Q: The target is a PqqD family protein from Streptomyces, with the sequence MSSIGWCRHFSDPALEVAVRVRPTPGVVAAAVDADGCLELRADYVAGSGRFRCGPVGTAMWIVLRRHDGDAGIAADTLAKLWNTAPENARADLDIWVEEMRDAGLLCVQPAP

The starting minibinder is NNEIAKEIIEKIKKMMSILMSAYRKVKREIRKLKKKGKENSEEYKELQKKLKKIEQIMSKKFFSYMLIIIKKLQ

Predicted starting complex, target first:
């Protein structure tokens, strides 16, 4: 019997080409507010079910979703957008993804 | 005016790089404190306030400029 947690237990962040970072099922993006910040809603997550991204997190969400969860491509895009070293952009993204996973808003999946 | 637009874009990129560096330093200190279980400490609360200030600057100075740049990528 396979272990539970296909979103968490079968993913390996060190194998970036083998994984995708996608919203946890039930998480949807709401409208962007006046400050340009995205609000996420998670109807089945216990607690408030609403999370607001700062401007950096909003850019990361948009770019990550645009590239279907490919963290490598997303980090390269963010590096160009922010004029920052690629390794710094990737580290920034990894920390944000860790926070979003801890909040139950993203999961890391094996690539098909 | 191509040269003026390029100069403005380069200044925005430089300012963005500076703000991202400050954001990164604060974010990493917050992560260190969280891993130590110090989320209720005054140091953590002060860093969260600093992060919000950096984000406010980004939202006010750069989100409208970034939207202009994103439109020009088309």
């Amino acid at each position: 019997m396979s272990s539970i947690g296909w979103c968490r237990h079968f993913s390996d962040p060190a194998l970036e080409v083998a994984v995708r970072v996608r919203p946890t099922p039930g998480v949807v993006a709401a409208a962007v507010d006046a400050d340009g910040c995205l609000e996420l809603r998670a109807d089945y997550v216990a607690g408030s079910g609403r999370f607001r991204c700062g401007p950096v997190g909003t850019a990361m969400w948009i770019v990550l979703r645009r590239h279907d969860g490919d963290a490598g491509i997303a980090a390269d895009t963010l590096a160009k957008l922010w004029n920052t070293a690629p390794e710094n952009a990737r580290a920034d993204l990894d920390i944000w993804v860790e926070e979003m996973r801890d909040a139950g808003l993203l999961c890391v999946q094996p690539a098909p | 005016n191509n040269e003026i637009a390029k100069e403005i874009i380069e200044k925005i990129k430089k300012m963005m790089s500076i703000l991202m560096s400050a954001y990164r330093k604060v974010k990493r200190e917050i992560r260190k404190l969280k891993k130590k279980g110090k989320e209720n400490s005054e140091e953590y609360k002060e860093l969260q306030k600093k992060l919000k200030k950096i984000e406010q600057i980004m939202s006010k100075k750069f989100f409208s400029y970034m939207l202009i740049i994103i439109k020009k990528l088309q």

A: All structures and binding effects here are computed predictions rather than measurements.

Q: With the starting design as the reference, what comes of phenylalanine in place of Met20? This methionine, in the binder's first helix, rests against the target's Val56 and Trp82.

A: The variant is far less likely to bind, by the model, and has no dependable pose. A rigid ring probably fits poorly where flexible methionine can bend between two hydrophobic neighbors.

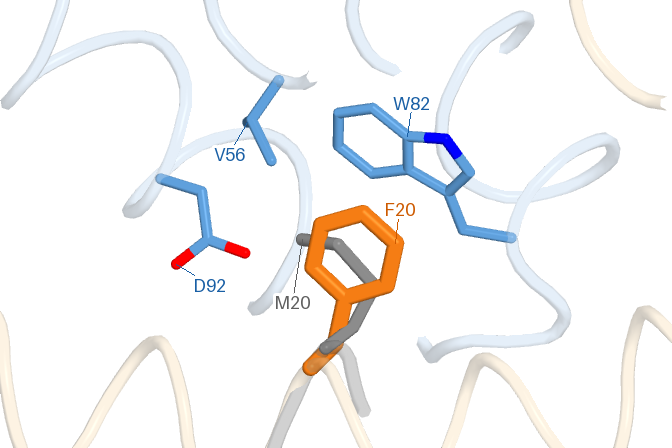
Phenylalanine (orange) in place of Met20 (gray), with the target's Val56, Trp82 and Asp92 in blue. In every panel, a dashed line is a polar contact in that particular model; the text follows the consensus of the predictions, so the two can differ.

Q: What about threonine in place of Arg24, one turn along? The arginine forms a salt bridge with the target's Asp92, hydrogen bonds to Thr84 and lies against Asn88.

A: That is predicted to be damaging. Threonine hydrogen bonds to Asp92, but the other partners are lost, as is the bridge from the binder's Arg28 to Asp92. A short, neutral side chain apparently cannot match arginine's reach and charge.

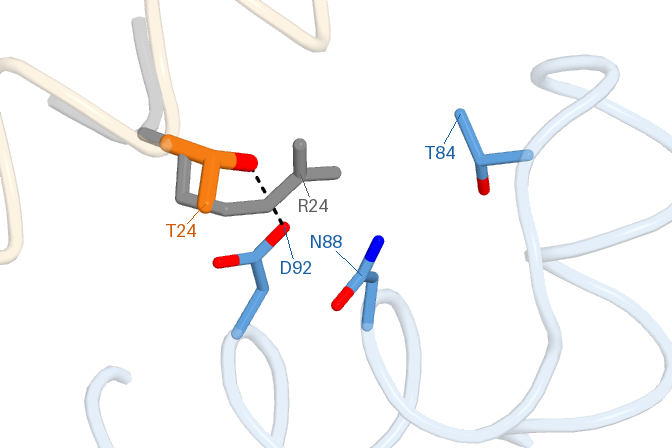
Threonine in place of Arg24, with the target's Thr84, Asn88 and Asp92.

Q: And tyrosine in place of Met20, beside the target's Val56 and Trp82?

A: By the model, this variant is less likely to bind. Tyrosine touches Trp82 and Thr84 and hydrogen bonds to Asp92, but leaves Val56. The binder's Arg24 loses its bond to Thr84, and Arg28 its salt bridge. The hydroxyl may partly offset an awkward ring, explaining a smaller setback than with phenylalanine.

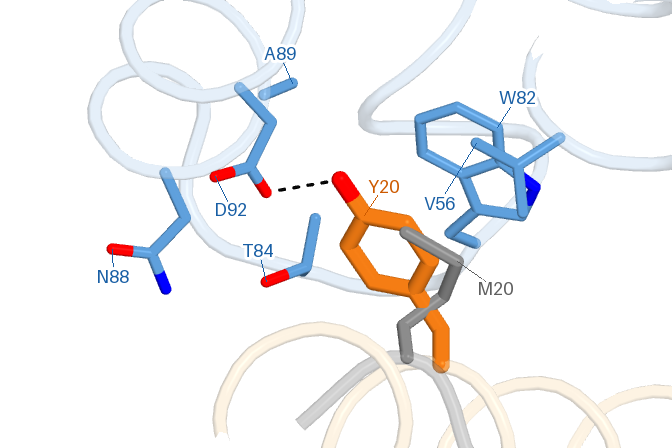
Tyrosine in place of Met20, with the target's Val56, Trp82, Thr84 and Asp92.

Q: Take glutamate in place of Arg24 and asparagine in place of Met58. The arginine pairs with the target's Asp92; the methionine, in the second helix, covers the target's Pro55 and Val56.

A: The pair is predicted to be severely damaging, with no reliable placement on the target. Glutamate could repel Asp92, and asparagine gives up hydrophobic surface, but their effects cannot be separated.

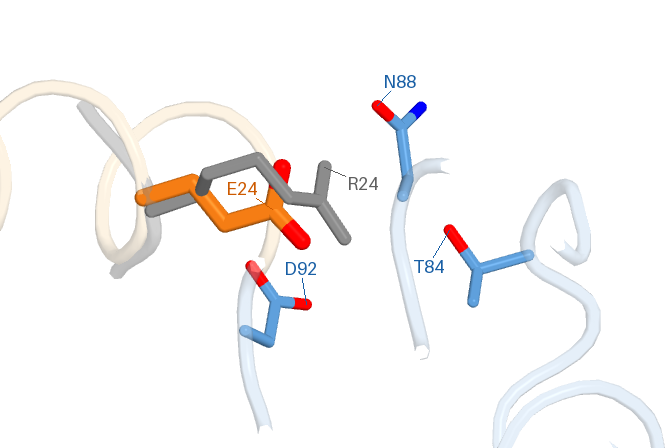
Glutamate in place of Arg24, with the target's Thr84, Asn88 and Asp92.

Q: How about isoleucine in place of Met20 and serine in place of Met66? The first contacts the target's Val56 and Trp82, while the second only grazes Leu81 and Trp82.

A: These are predicted to be tolerated, leaving the reference as it is. Isoleucine keeps Trp82, though not Val56, and serine just brushes Leu81. Position 20 seems to accept an aliphatic side chain more readily than a ring.

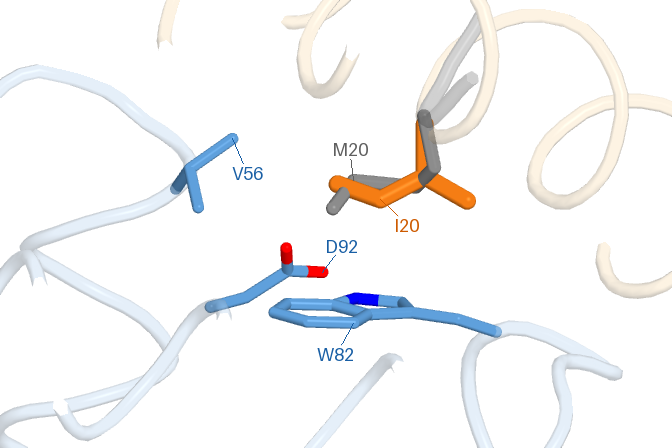
Isoleucine in place of Met20, with the target's Val56, Trp82 and Asp92.

Q: What does leucine in place of Arg24 do among the target's Thr84, Asn88 and Asp92?

A: It leaves the binder much less likely to bind, by the model, and without a settled pose. Leucine cannot supply even threonine's hydrogen bond to Asp92, so this polar patch probably needs a polar partner.

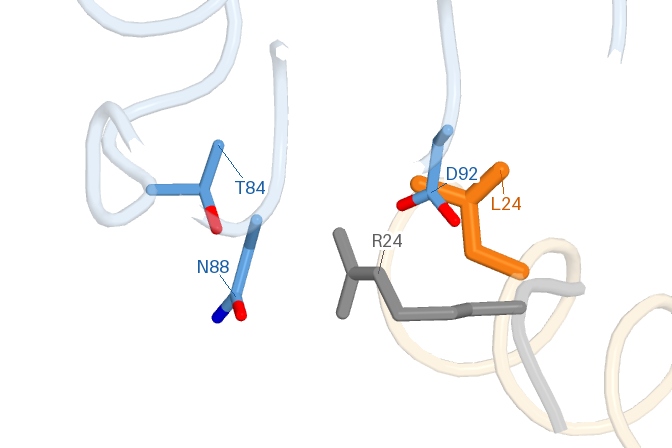
Leucine in place of Arg24, with the target's Thr84, Asn88 and Asp92.

Q: Consider arginine in place of Lys14 and aspartate in place of Tyr23, both in the first helix. The lysine hardly reaches the target's Asn83, and the tyrosine leans on Val56.

A: Together they are predicted to be very damaging, and no clear pose emerges. A charge against hydrophobic Val56 is the likelier cause, though neither change is tested alone.

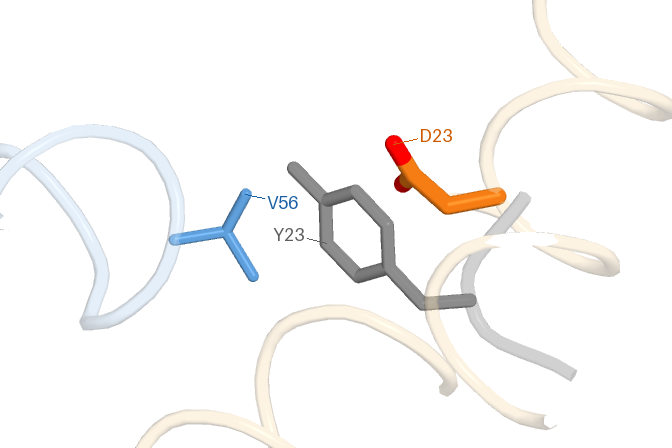
Aspartate in place of Tyr23, with the target's Val56.

Q: What of histidine in place of Arg31? Farther along that helix, the arginine lies on the target's Ile95 and forms a salt bridge with Glu98.

A: This is predicted to be advantageous, and the variant becomes the reference. Histidine keeps Ile95 but gives up the bridge. Elsewhere, the binder's Arg28 bonds to the backbone of the target's Asn88, its Met66 meets the target's Ala59, and its Gln74 meets the target's Arg66, while Arg24 releases Thr84. A compact ring may let the helices settle better.

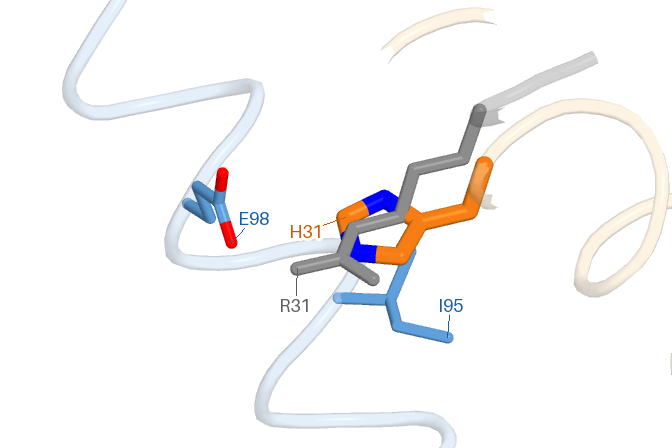
Histidine in place of Arg31, with the target's Ile95 and Glu98.

Q: Suppose there is serine in place of Tyr23 and methionine in place of Glu55. The tyrosine contacts the target's Val56, and the glutamate, in the second helix, its Pro55.

A: The variant is far less likely to bind, by the model, and its position is unresolved. Serine may be too small to cover Val56, although the methionine could share the blame.

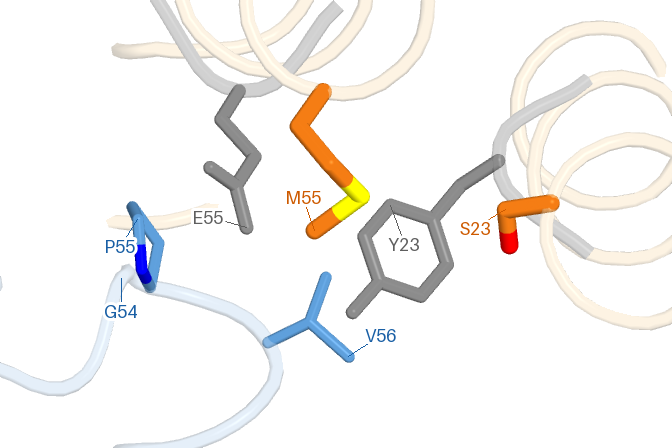
Serine in place of Tyr23 and methionine in place of Glu55, with the target's Gly54, Pro55 and Val56.

Q: And asparagine in place of Gln74, the binder's terminal residue, which rests on the target's Arg66?

A: The change is predicted to be tolerated, so the reference stays. Asparagine only skims the target's Arg66 and His67. New hydrogen bonds, from the binder's Ser59 to the target's Asp35 backbone and from the binder's Leu73 backbone to Arg66, may balance the looser contact.

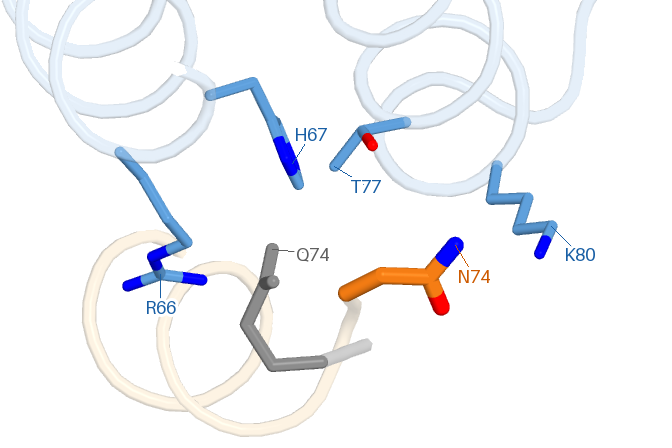
Asparagine in place of Gln74, with the target's Arg66 and His67.

Q: What happens with glutamate in place of Lys34 and phenylalanine in place of Glu55? The lysine, in the first helix, pairs with the target's Asp102, and the glutamate touches the target's Pro55.

A: The combination is predicted to be damaging. Phenylalanine reaches both Pro55 and Val56, but Glu34 loses the salt bridge and sits near the target's Glu99. Repulsion plausibly outweighs the added packing, though neither change is isolated.

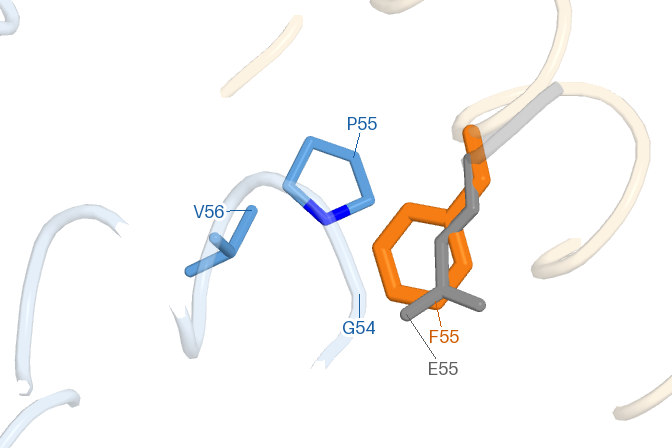
Phenylalanine in place of Glu55, with the target's Gly54, Pro55 and Val56.

Q: With His31 present, how does leucine in place of Arg24 fare? Here the arginine contacts the target's Asn88 and Asp92, but not Thr84.

A: Again the variant is much less likely to bind, by the model, with no trustworthy pose. That suggests the Asp92 salt bridge matters more than the Thr84 bond.

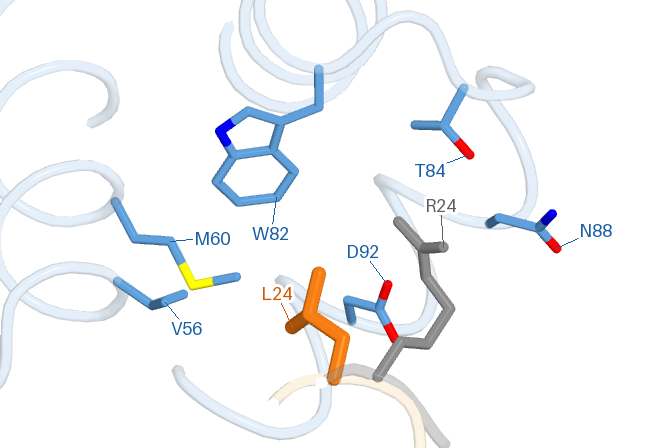
Leucine in place of Arg24, with the target's Thr84, Asn88 and Asp92.

Q: What about arginine in place of Lys13 and tryptophan in place of Phe63? The lysine, in the first helix, has no lasting target contact; the phenylalanine, in the second, touches the target's Gly36 and Thr58.

A: This variant is more likely to bind, by the model, and takes over as the reference. Arginine hydrogen bonds to the backbone of the target's Lys80. Tryptophan keeps both old partners and adds the target's Val32, Asp35, Pro55 and Ile62, while the binder's Ser59 bonds to the Asp35 backbone. The larger ring probably fills the space between target loop and helix, but either change could supply the gain.

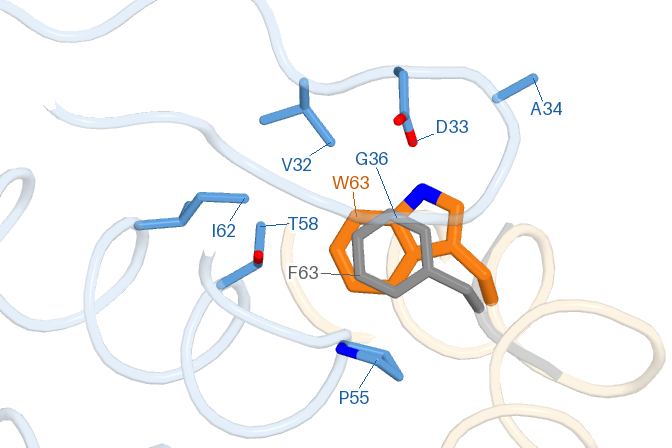
Tryptophan in place of Phe63, with the target's Val32, Gly36, Pro55, Thr58 and Ile62.

Q: Take lysine in place of Tyr23 and asparagine in place of Leu73. The tyrosine covers the target's Val56; the leucine, ending the second helix, nestles against Thr77, Lys80 and Leu81.

A: They are predicted to be highly damaging, and no convincing pose remains. Both put polar groups where nonpolar surfaces meet, so either could be responsible.

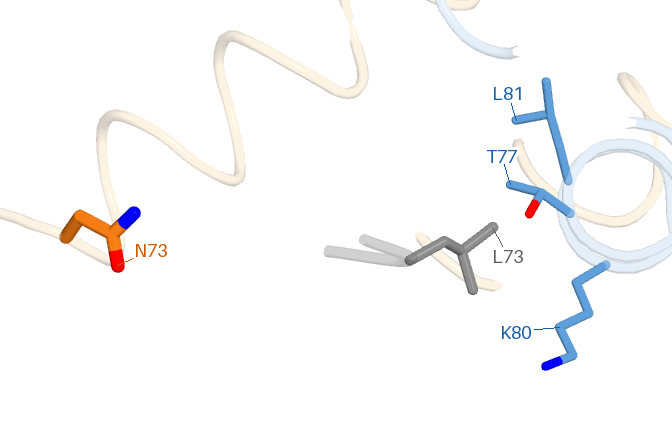
Asparagine in place of Leu73, with the target's Thr77, Lys80 and Leu81.

Q: And glutamate in place of Leu73 alone, at that same patch?

A: By the model, binding is less likely. Glutamate leaves all three partners and only brushes the target's Arg66, while the binder's Trp63 loses the target's Thr58 and Ile62. Leucine seems to anchor this end of the helix.

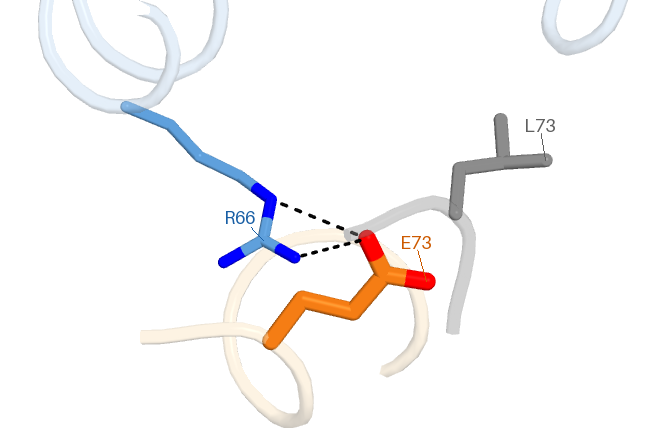
Glutamate in place of Leu73, with the target's Arg66.

Q: What comes of asparagine in place of Glu55, which lies against the target's Pro55?

A: It is predicted to be advantageous, making this variant the reference. Asparagine still touches Pro55, and the binder's Met16 gains contact with the target's Trp82. Several contacts disappear, including that of the binder's Trp63 with the target's Ile62, so the contacts do not clearly explain the gain.

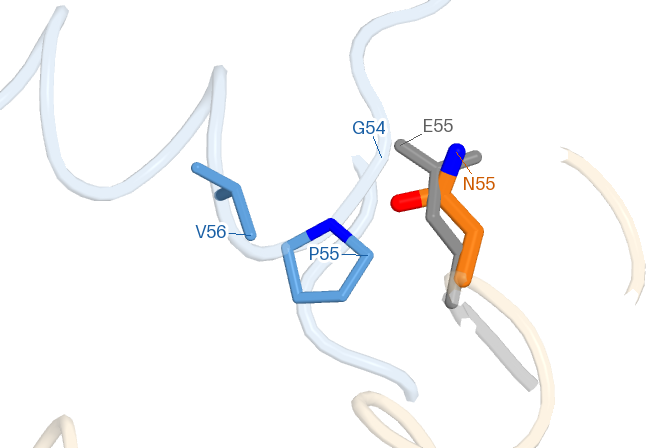
Asparagine in place of Glu55, with the target's Gly54, Pro55 and Val56.

Q: Which design is best overall?

A: That last variant, carrying Arg13, His31, Asn55 and Trp63. It is far more likely to bind than the starting design, by the model, and its interface is confidently predicted. Its sequence is NNEIAKEIIEKIRKMMSILMSAYRKVKREIHKLKKKGKENSEEYKELQKKLKKINQIMSKKFWSYMLIIIKKLQ

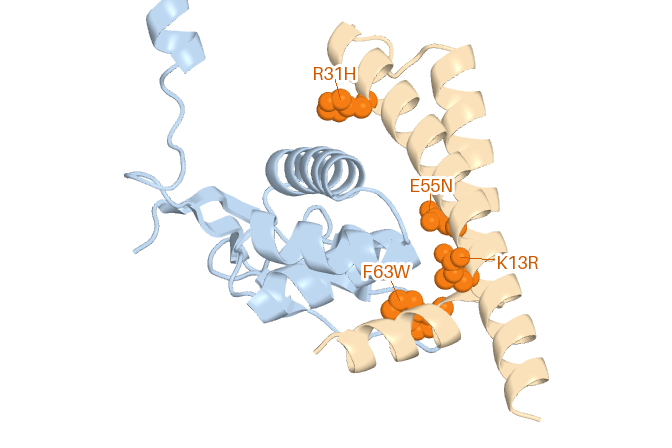
The whole complex, with the target pale blue, the binder pale orange and the changed side chains as orange spheres.

Q: What does this target want from a binder?

A: The predictions favor hydrophobic cover for the target's Pro55, Val56, Leu81 and Trp82, supplied by the binder's Met16, Met20, Tyr23, Met58 and Leu73. They also favor positive charges facing the target's acidic helix: Arg24 above all, with Arg28, at Asp92, and Lys27, Lys34 and Lys35 at Glu99, Asp102 and Glu98 respectively. Histidine suits binder position 31 and asparagine position 55, while tryptophan at 63 and arginine at 13 are favored as a pair.

The predictions argue against aromatic rings at binder position 20, losing Arg24, and glutamate at 73. Replacing Tyr23 with a small or charged residue, or reversing the charge at 34, also looks unfavorable, though that evidence comes only from paired changes.